Changing a nanobody against PqqD

The target is coenzyme PQQ synthesis protein D (PqqD) from Bacillaceae: METYIRQADLEAIEMEGSWVILNPNDYTVTKLNALGSVCWELLTKEQSVQSLTEQIQKDFEVSSEIVQNDITQFLGELMDAGLITK

The starting nanobody, numbered sequentially along its chain: QVQLQESGGGLVQPGGSLRLSCTASESISSLYAGGWYRQISGKERELVARIVVESGPTDYSDSVKGRFTITRDNTKNTVYLQMNSLKRGDTAVYYCNAEKRYKFYSVDIWGQGTQVTVSS

Predicted structure:
Amino acid sequence: METYIRQADLEAIEMEGSWVILNPNDYTVTKLNALGSVCWELLTKEQSVQSLTEQIQKDFEVSSEIVQNDITQFLGELMDAGLITK
Amino acid sequence: QVQLQESGGGLVQPGGSLRLSCTASESISSLYAGGWYRQISGKERELVARIVVESGPTDYSDSVKGRFTITRDNTKNTVYLQMNSLKRGDTAVYYCNAEKRYKFYSVDIWGQGTQVTVSS
Repeated sequence: METYIRQADLEAIEMEGSWVILNPNDYTVTKLNALGSVCWELLTKEQSVQSLTEQIQKDFEVSSEIVQNDITQFLGELMDAGLITK
Repeated sequence: QVQLQESGGGLVQPGGSLRLSCTASESISSLYAGGWYRQISGKERELVARIVVESGPTDYSDSVKGRFTITRDNTKNTVYLQMNSLKRGDTAVYYCNAEKRYKFYSVDIWGQGTQVTVSS
């Protein structure tokens, strides 16, 4: 089971329950929505797709398969951006 | 990642016109919005004009309404800012912005900026 964790020493700012992550090297600003912010806060410790899915399902009424696919894609995008690691 | 290339900046006299172009490295149909911001020396970056790509709504700062027009050309992957009746107060670095939205987040992507100078 693969686990993921936030990269250390990122420039991240929490604003009104939403997270904003600055990446000056590629001139982008990532603004997490409510779902993304829950995942981001959990990723201070190692998390799997399954553990993130379970927490999102506690907070929202969505099917497990849809949430797993969406989280898998999201984690891939964060990895590609250098924001999380395995 | 989408890259943005700006062009069209320069020196112009008051009352003149310029057209800024911002070309994206990918189809702009994949963007939620495109826009232009500017930074007047000594001030923070501010919105000038924004267009929601799919549906077309535009938004302008009060200082440019009626003088500036934002448009898009999906076939050229380009967002334009037509600037008419330019004033000395329009002197700034103009930045192109693109917004992509995803299920869990959105990303703002910025160009490097192009200088517009209004001076006689």

All structures and effects described here are computed predictions, not measurements.

1. What happens when the nanobody's CDR3 loop has valine 107 swapped to threonine? Result: The mutant is expected to be a weaker binder than its parent, the starting design. Val107 rests against Thr28 on a target strand, whereas the mutant cannot be placed reliably. Threonine has a similar shape but replaces a methyl with a hydroxyl, so a nonpolar contact may matter here.

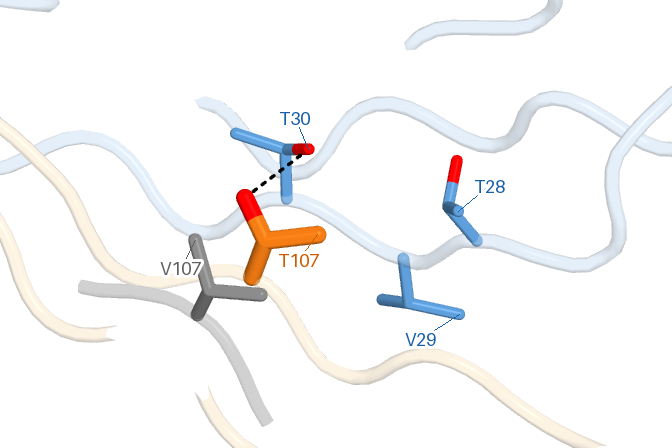
Valine 107 to threonine near target Thr28, Val29 and Thr30, with the old side chain gray, the new one orange and target residues blue. Dashes in these pictures mark polar contacts in a single prediction; the discussion ignores those that don't recur across predictions.

2. How does tyrosine 102 to phenylalanine, also in CDR3, compare? Result: The swap is predicted to be tolerated, with little change, and the parent stays. Tyr102 only grazes target Asn33 and Glu77, and phenylalanine grazes just Glu77, suggesting that the hydroxyl contributes little. Nanobody Gln112 gains a hydrogen bond to target Tyr27 without evident benefit.

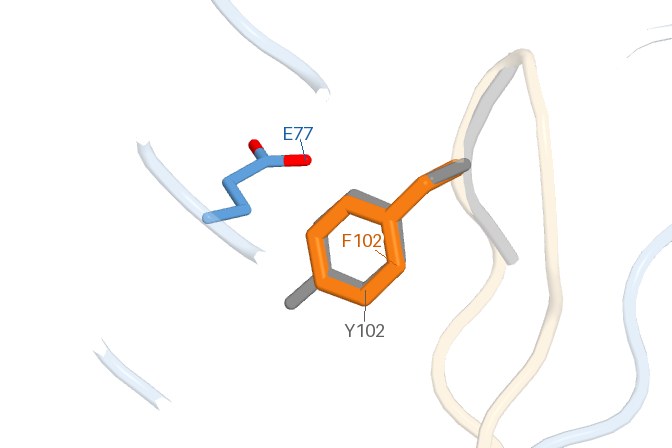
Tyrosine 102 to phenylalanine beside target Glu77.

3. What does valine 107 to tyrosine do? Result: It is expected to reduce affinity and is dropped. Valine's contact with target Thr28 gives way to an uncertain binding arrangement. A large ring may fit poorly against this strand.

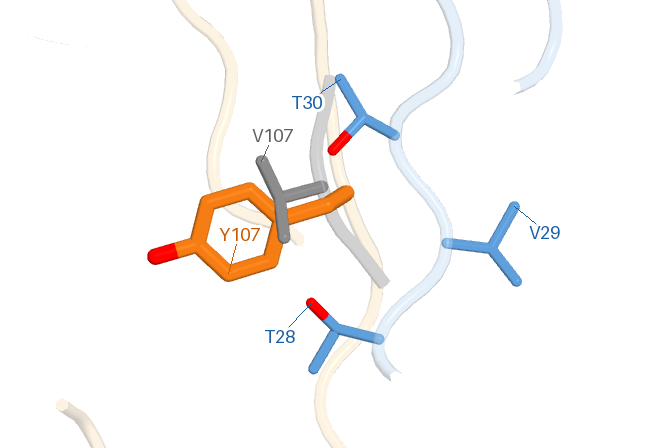
Valine 107 to tyrosine near target Thr28, Val29 and Thr30.

4. What follows from phenylalanine 104 to histidine in CDR3? Result: This mutant is expected to be a much stronger binder and becomes the parent. Phe104 touches target Leu35, Gly36, Cys39, Asp70, Ile71 and Phe74. Histidine retains Leu35, Asp70, Phe74 and the backbone hydrogen bond to Asn33, while also pressing against Asn33 and adding hydrogen bonds to it and Asp70. A ring that satisfies these polar neighbors seems to outweigh the lost nonpolar contacts. Elsewhere, nanobody Gln1 meets target Asp26 and Gln112 hydrogen-bonds to target Tyr27, while Tyr105 loses its hydrogen bond to target Glu77.

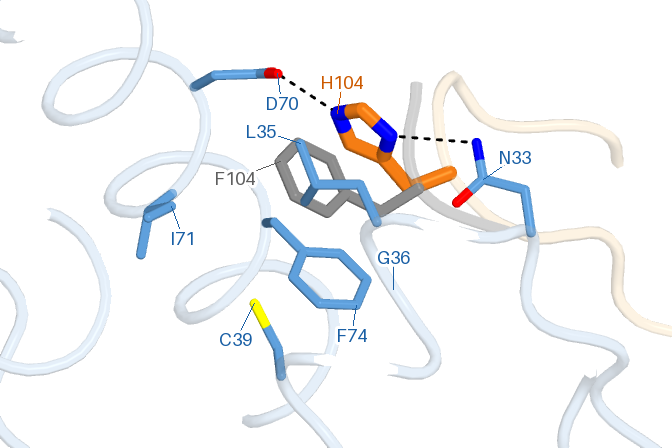
Phenylalanine 104 to histidine among target Asn33, Leu35, Asp70 and Phe74.

5. With His104 in place, how does valine 107 to phenylalanine fare? Result: The swap is predicted to be severely damaging, so valine stays against target Thr28. No dependable complex emerges for the mutant. Since phenylalanine is nonpolar, greasiness alone appears insufficient, and size or shape probably matters too.

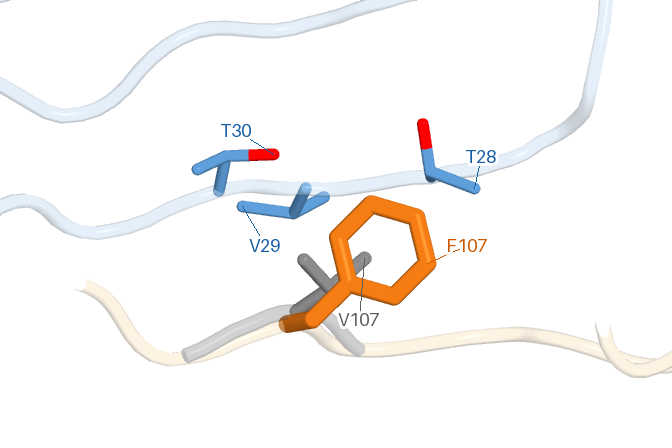
Valine 107 to phenylalanine near target Thr28, Val29 and Thr30.

6. What is the effect of aspartate 108 to glycine in CDR3? Result: Affinity is expected to fall, and the parent is retained. Both residues make the same backbone hydrogen bond to target Val29, so the contacts do not explain the loss. Glycine's flexibility might make this stretch costlier to hold in place.

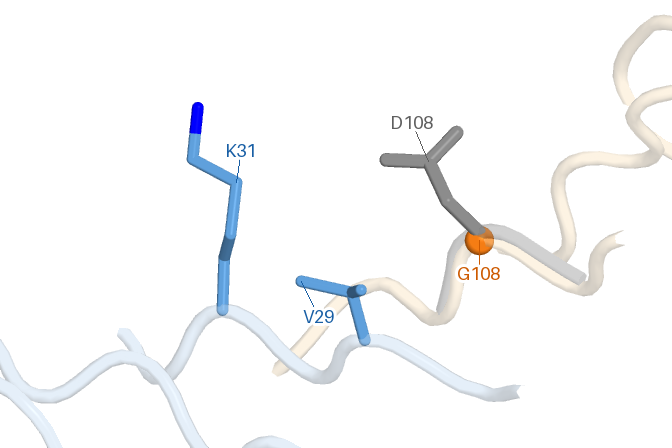
Aspartate 108 to glycine near target Val29 and Lys31.

7. What comes of pairing tyrosine 102 to proline with tyrosine 105 to asparagine in CDR3? Result: A much weaker binder is expected, and neither swap is kept. In the parent, Tyr102 leans on target Glu77, while Tyr105 lies against target Thr30, Leu32, Phe74 and Glu77. The mutant's placement is uncertain. Proline could distort the loop, and small, polar asparagine could leave a largely nonpolar patch uncovered, but the two effects cannot be separated.

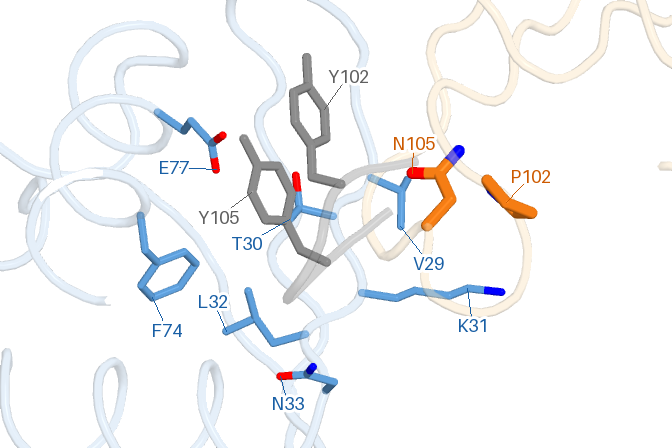
Tyrosine 102 to proline and tyrosine 105 to asparagine, laid onto the parent's pose near target Thr30, Leu32, Phe74 and Glu77.

8. How about arginine 101 to lysine together with serine 106 to aspartate, both in CDR3? Result: The pair is expected to enhance affinity and gives the new parent. Neither residue at 101 touches the target consistently, and both residues at 106 form a backbone hydrogen bond with target Lys31. These unchanged contacts leave the gain unexplained. Aspartate's negative charge might suit the nearby lysine, but neither swap can be credited alone.

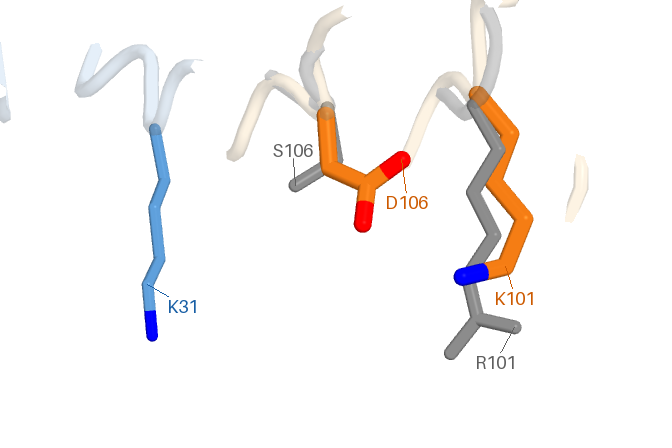
Arginine 101 to lysine and serine 106 to aspartate, with target Lys31.

9. Where does lysine 103 to glutamine in CDR3 leave the design? Result: Predicted affinity is essentially unchanged, and lysine stays. Lys103 lies against target Asp70 and forms a salt bridge with it. Glutamine gives up both contacts but preserves the hydrogen bond to target Asn33 that involves the backbone. The salt bridge therefore seems dispensable, as solvent-exposed ones often are.

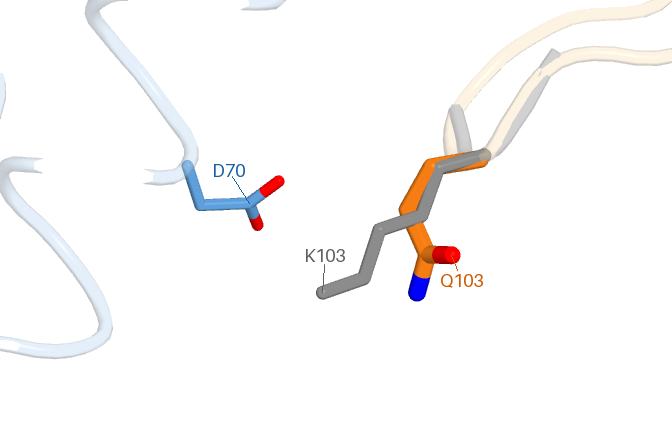
Lysine 103 to glutamine beside target Asp70.

10. What does histidine 104 to glycine bring? Result: It is expected to reduce affinity sharply and is discarded. Glycine has no side chain to hydrogen-bond with target Asn33 and Asp70 or to cover Leu35 and Phe74, and the mutant finds no convincing pose. This suggests that the ring anchors the loop.

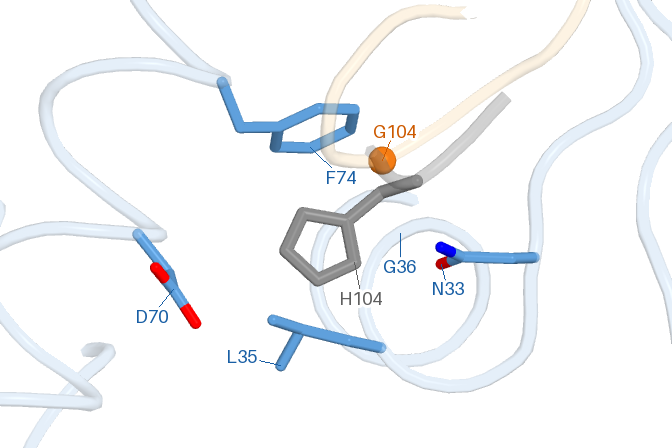
Histidine 104 to glycine among target Asn33, Leu35, Asp70 and Phe74.

11. What happens with tyrosine 105 to leucine plus aspartate 106 to tyrosine? Result: Together they are predicted to be tolerated, with no clear gain, so the parent stands. Leu105 keeps tyrosine's contacts with target Thr30, Phe74, Glu77 and Leu78 but misses Leu32. Tyr106 preserves the backbone bond to target Lys31.

Farther off, nanobody Lys100 forms a salt bridge and Tyr102 a hydrogen bond with target Asp80, and Gln1 bonds to the backbone of target Ala81. Meanwhile, nanobody Lys103 and His104 each lose a hydrogen bond to target Asn33, and Lys103 no longer rests on Asp70. These gains and losses may cancel.

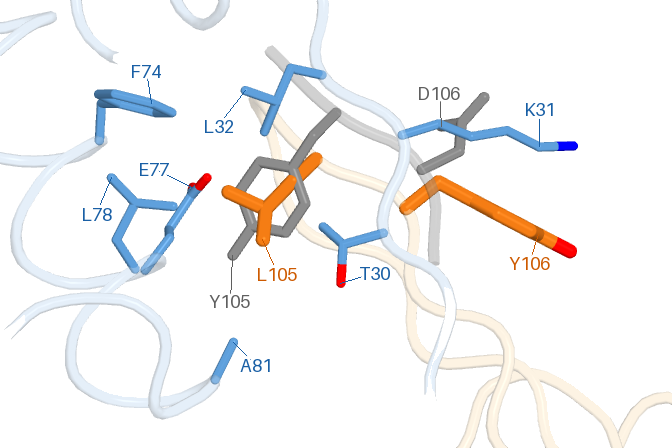
Tyrosine 105 to leucine and aspartate 106 to tyrosine near target Lys31, Leu32, Phe74 and Leu78.

12. How does valine 107 to histidine turn out? Result: The mutant is expected to be a weaker binder and is set aside. Histidine still touches target Thr28 and adds a hydrogen bond to Thr30, although nanobody Gln1 loses contact with Thr28. The new bond apparently cannot compensate for replacing a compact, nonpolar side chain.

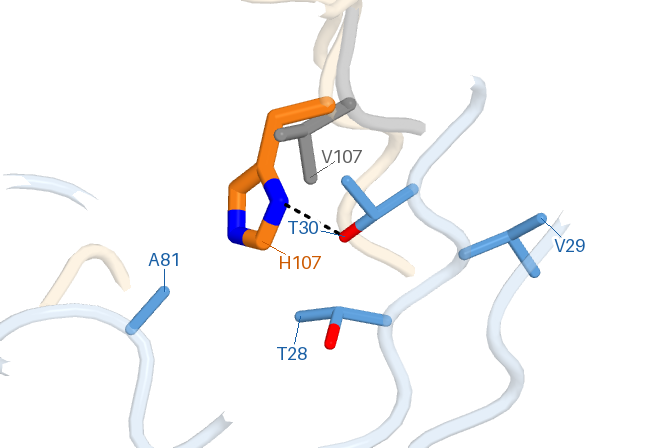
Valine 107 to histidine near target Thr28, Val29, Thr30 and Ala81.

13. What about histidine 104 to tyrosine? Result: This swap is predicted to be damaging, so histidine remains. Tyrosine touches the same target residues and hydrogen-bonds to Asp70, but of the two bonds to Asn33, only the backbone one survives. Nanobody Tyr105 regains its bond to target Glu77, while Gln1 leaves target Thr28. Histidine's smaller ring may be better placed to engage both polar partners.

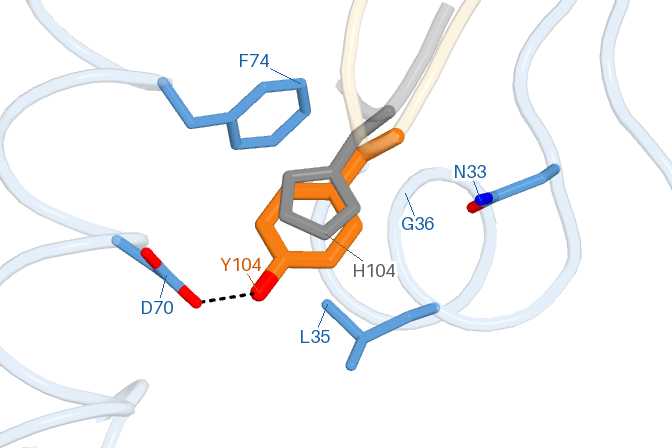
Histidine 104 to tyrosine among target Asn33, Leu35, Asp70 and Phe74.

14. What is the outcome of tyrosine 105 to aspartate combined with aspartate 108 to proline? Result: A steep drop in affinity is expected, and the parent is kept. The mutant cannot be positioned with confidence, and either swap could be responsible. Asp105 would bring a negative charge to target Leu32, Phe74 and Leu78, close to acidic Glu77. Pro108 lacks a backbone NH, which could disrupt pairing with target Val29.

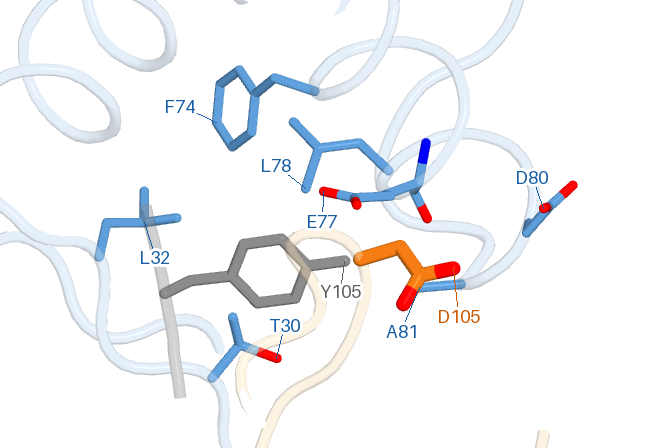
Tyrosine 105 to aspartate, laid onto the parent's pose near target Leu32, Phe74, Glu77 and Leu78.

15. How does tyrosine 105 to methionine perform? Result: The swap is predicted to be advantageous, and this mutant becomes the parent. Methionine touches the same target residues as tyrosine: Thr30, Leu32, Phe74, Glu77 and Leu78. Nanobody Val107 now also reaches target Thr30, and Gln1 reaches target Ala81. A flexible, nonpolar chain may fit between the target's strand and helix more snugly than a rigid ring.

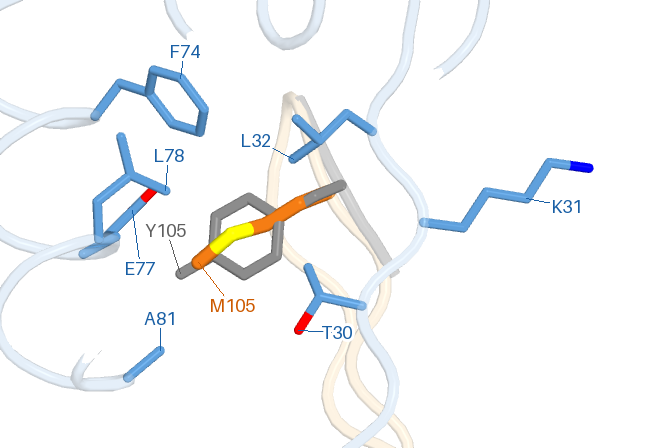
Tyrosine 105 to methionine among target Thr30, Leu32, Phe74, Glu77 and Leu78.

16. What does valine 107 to tyrosine do alongside Met105? Result: The mutant is expected to be a far weaker binder, and valine stays. Tyrosine keeps the contacts with target Thr28 and Thr30 and adds Ala81, so no lost contact at this position explains the drop. As with the other rings tried here, bulk may be the problem.

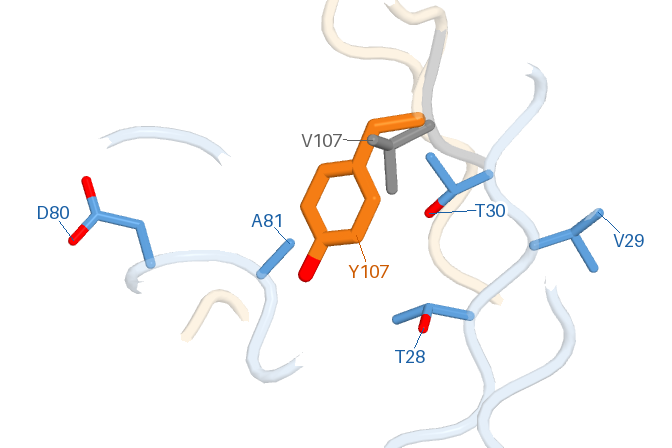
Valine 107 to tyrosine near target Thr28, Thr30 and Ala81.

The best design carries arginine 101 to lysine, phenylalanine 104 to histidine, tyrosine 105 to methionine and serine 106 to aspartate. Its interface is confidently modelled, and it is expected to bind much more strongly than the starting nanobody.

Its sequence is: QVQLQESGGGLVQPGGSLRLSCTASESISSLYAGGWYRQISGKERELVARIVVESGPTDYSDSVKGRFTITRDNTKNTVYLQMNSLKRGDTAVYYCNAEKKYKHMDVDIWGQGTQVTVSS

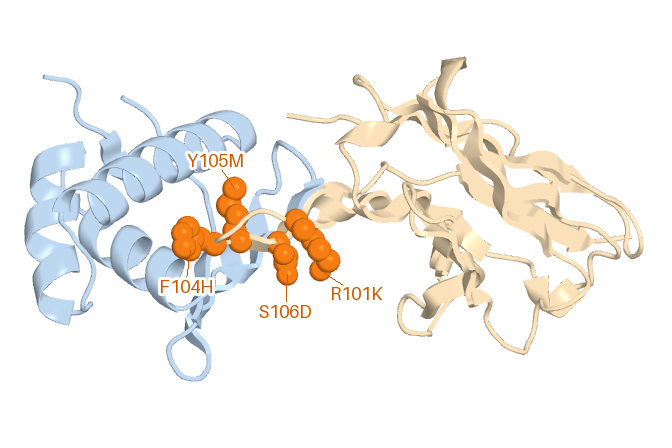
The final complex, with the target pale blue, the nanobody pale orange and side chains that differ from the start as orange spheres.

For PqqD, the predictions favor a CDR3 that runs along the target's strand and the adjoining loop residue. Nanobody positions 104, 106, 108 and framework Trp110 pair through their backbones with target Asn33, Lys31, Val29 and Tyr27, respectively.

Three nanobody side chains stand out. Position 104 does best with histidine, which combines ring packing with hydrogen bonds to target Asn33 and Asp70. Position 105 favors flexible, nonpolar methionine against target Leu32, Phe74 and Leu78. Position 107 favors compact valine against target Thr28 and Thr30. Lys101 and Asp106 are favored as a pair, while phenylalanine at 102 and glutamine at 103 make little difference.

The predictions argue against glycine at 104 or 108, tyrosine or phenylalanine in place of His104, and threonine or aromatic rings at 107. Small polar residues at 105 and prolines at 102 or 108 also look risky, although they appear only in combination.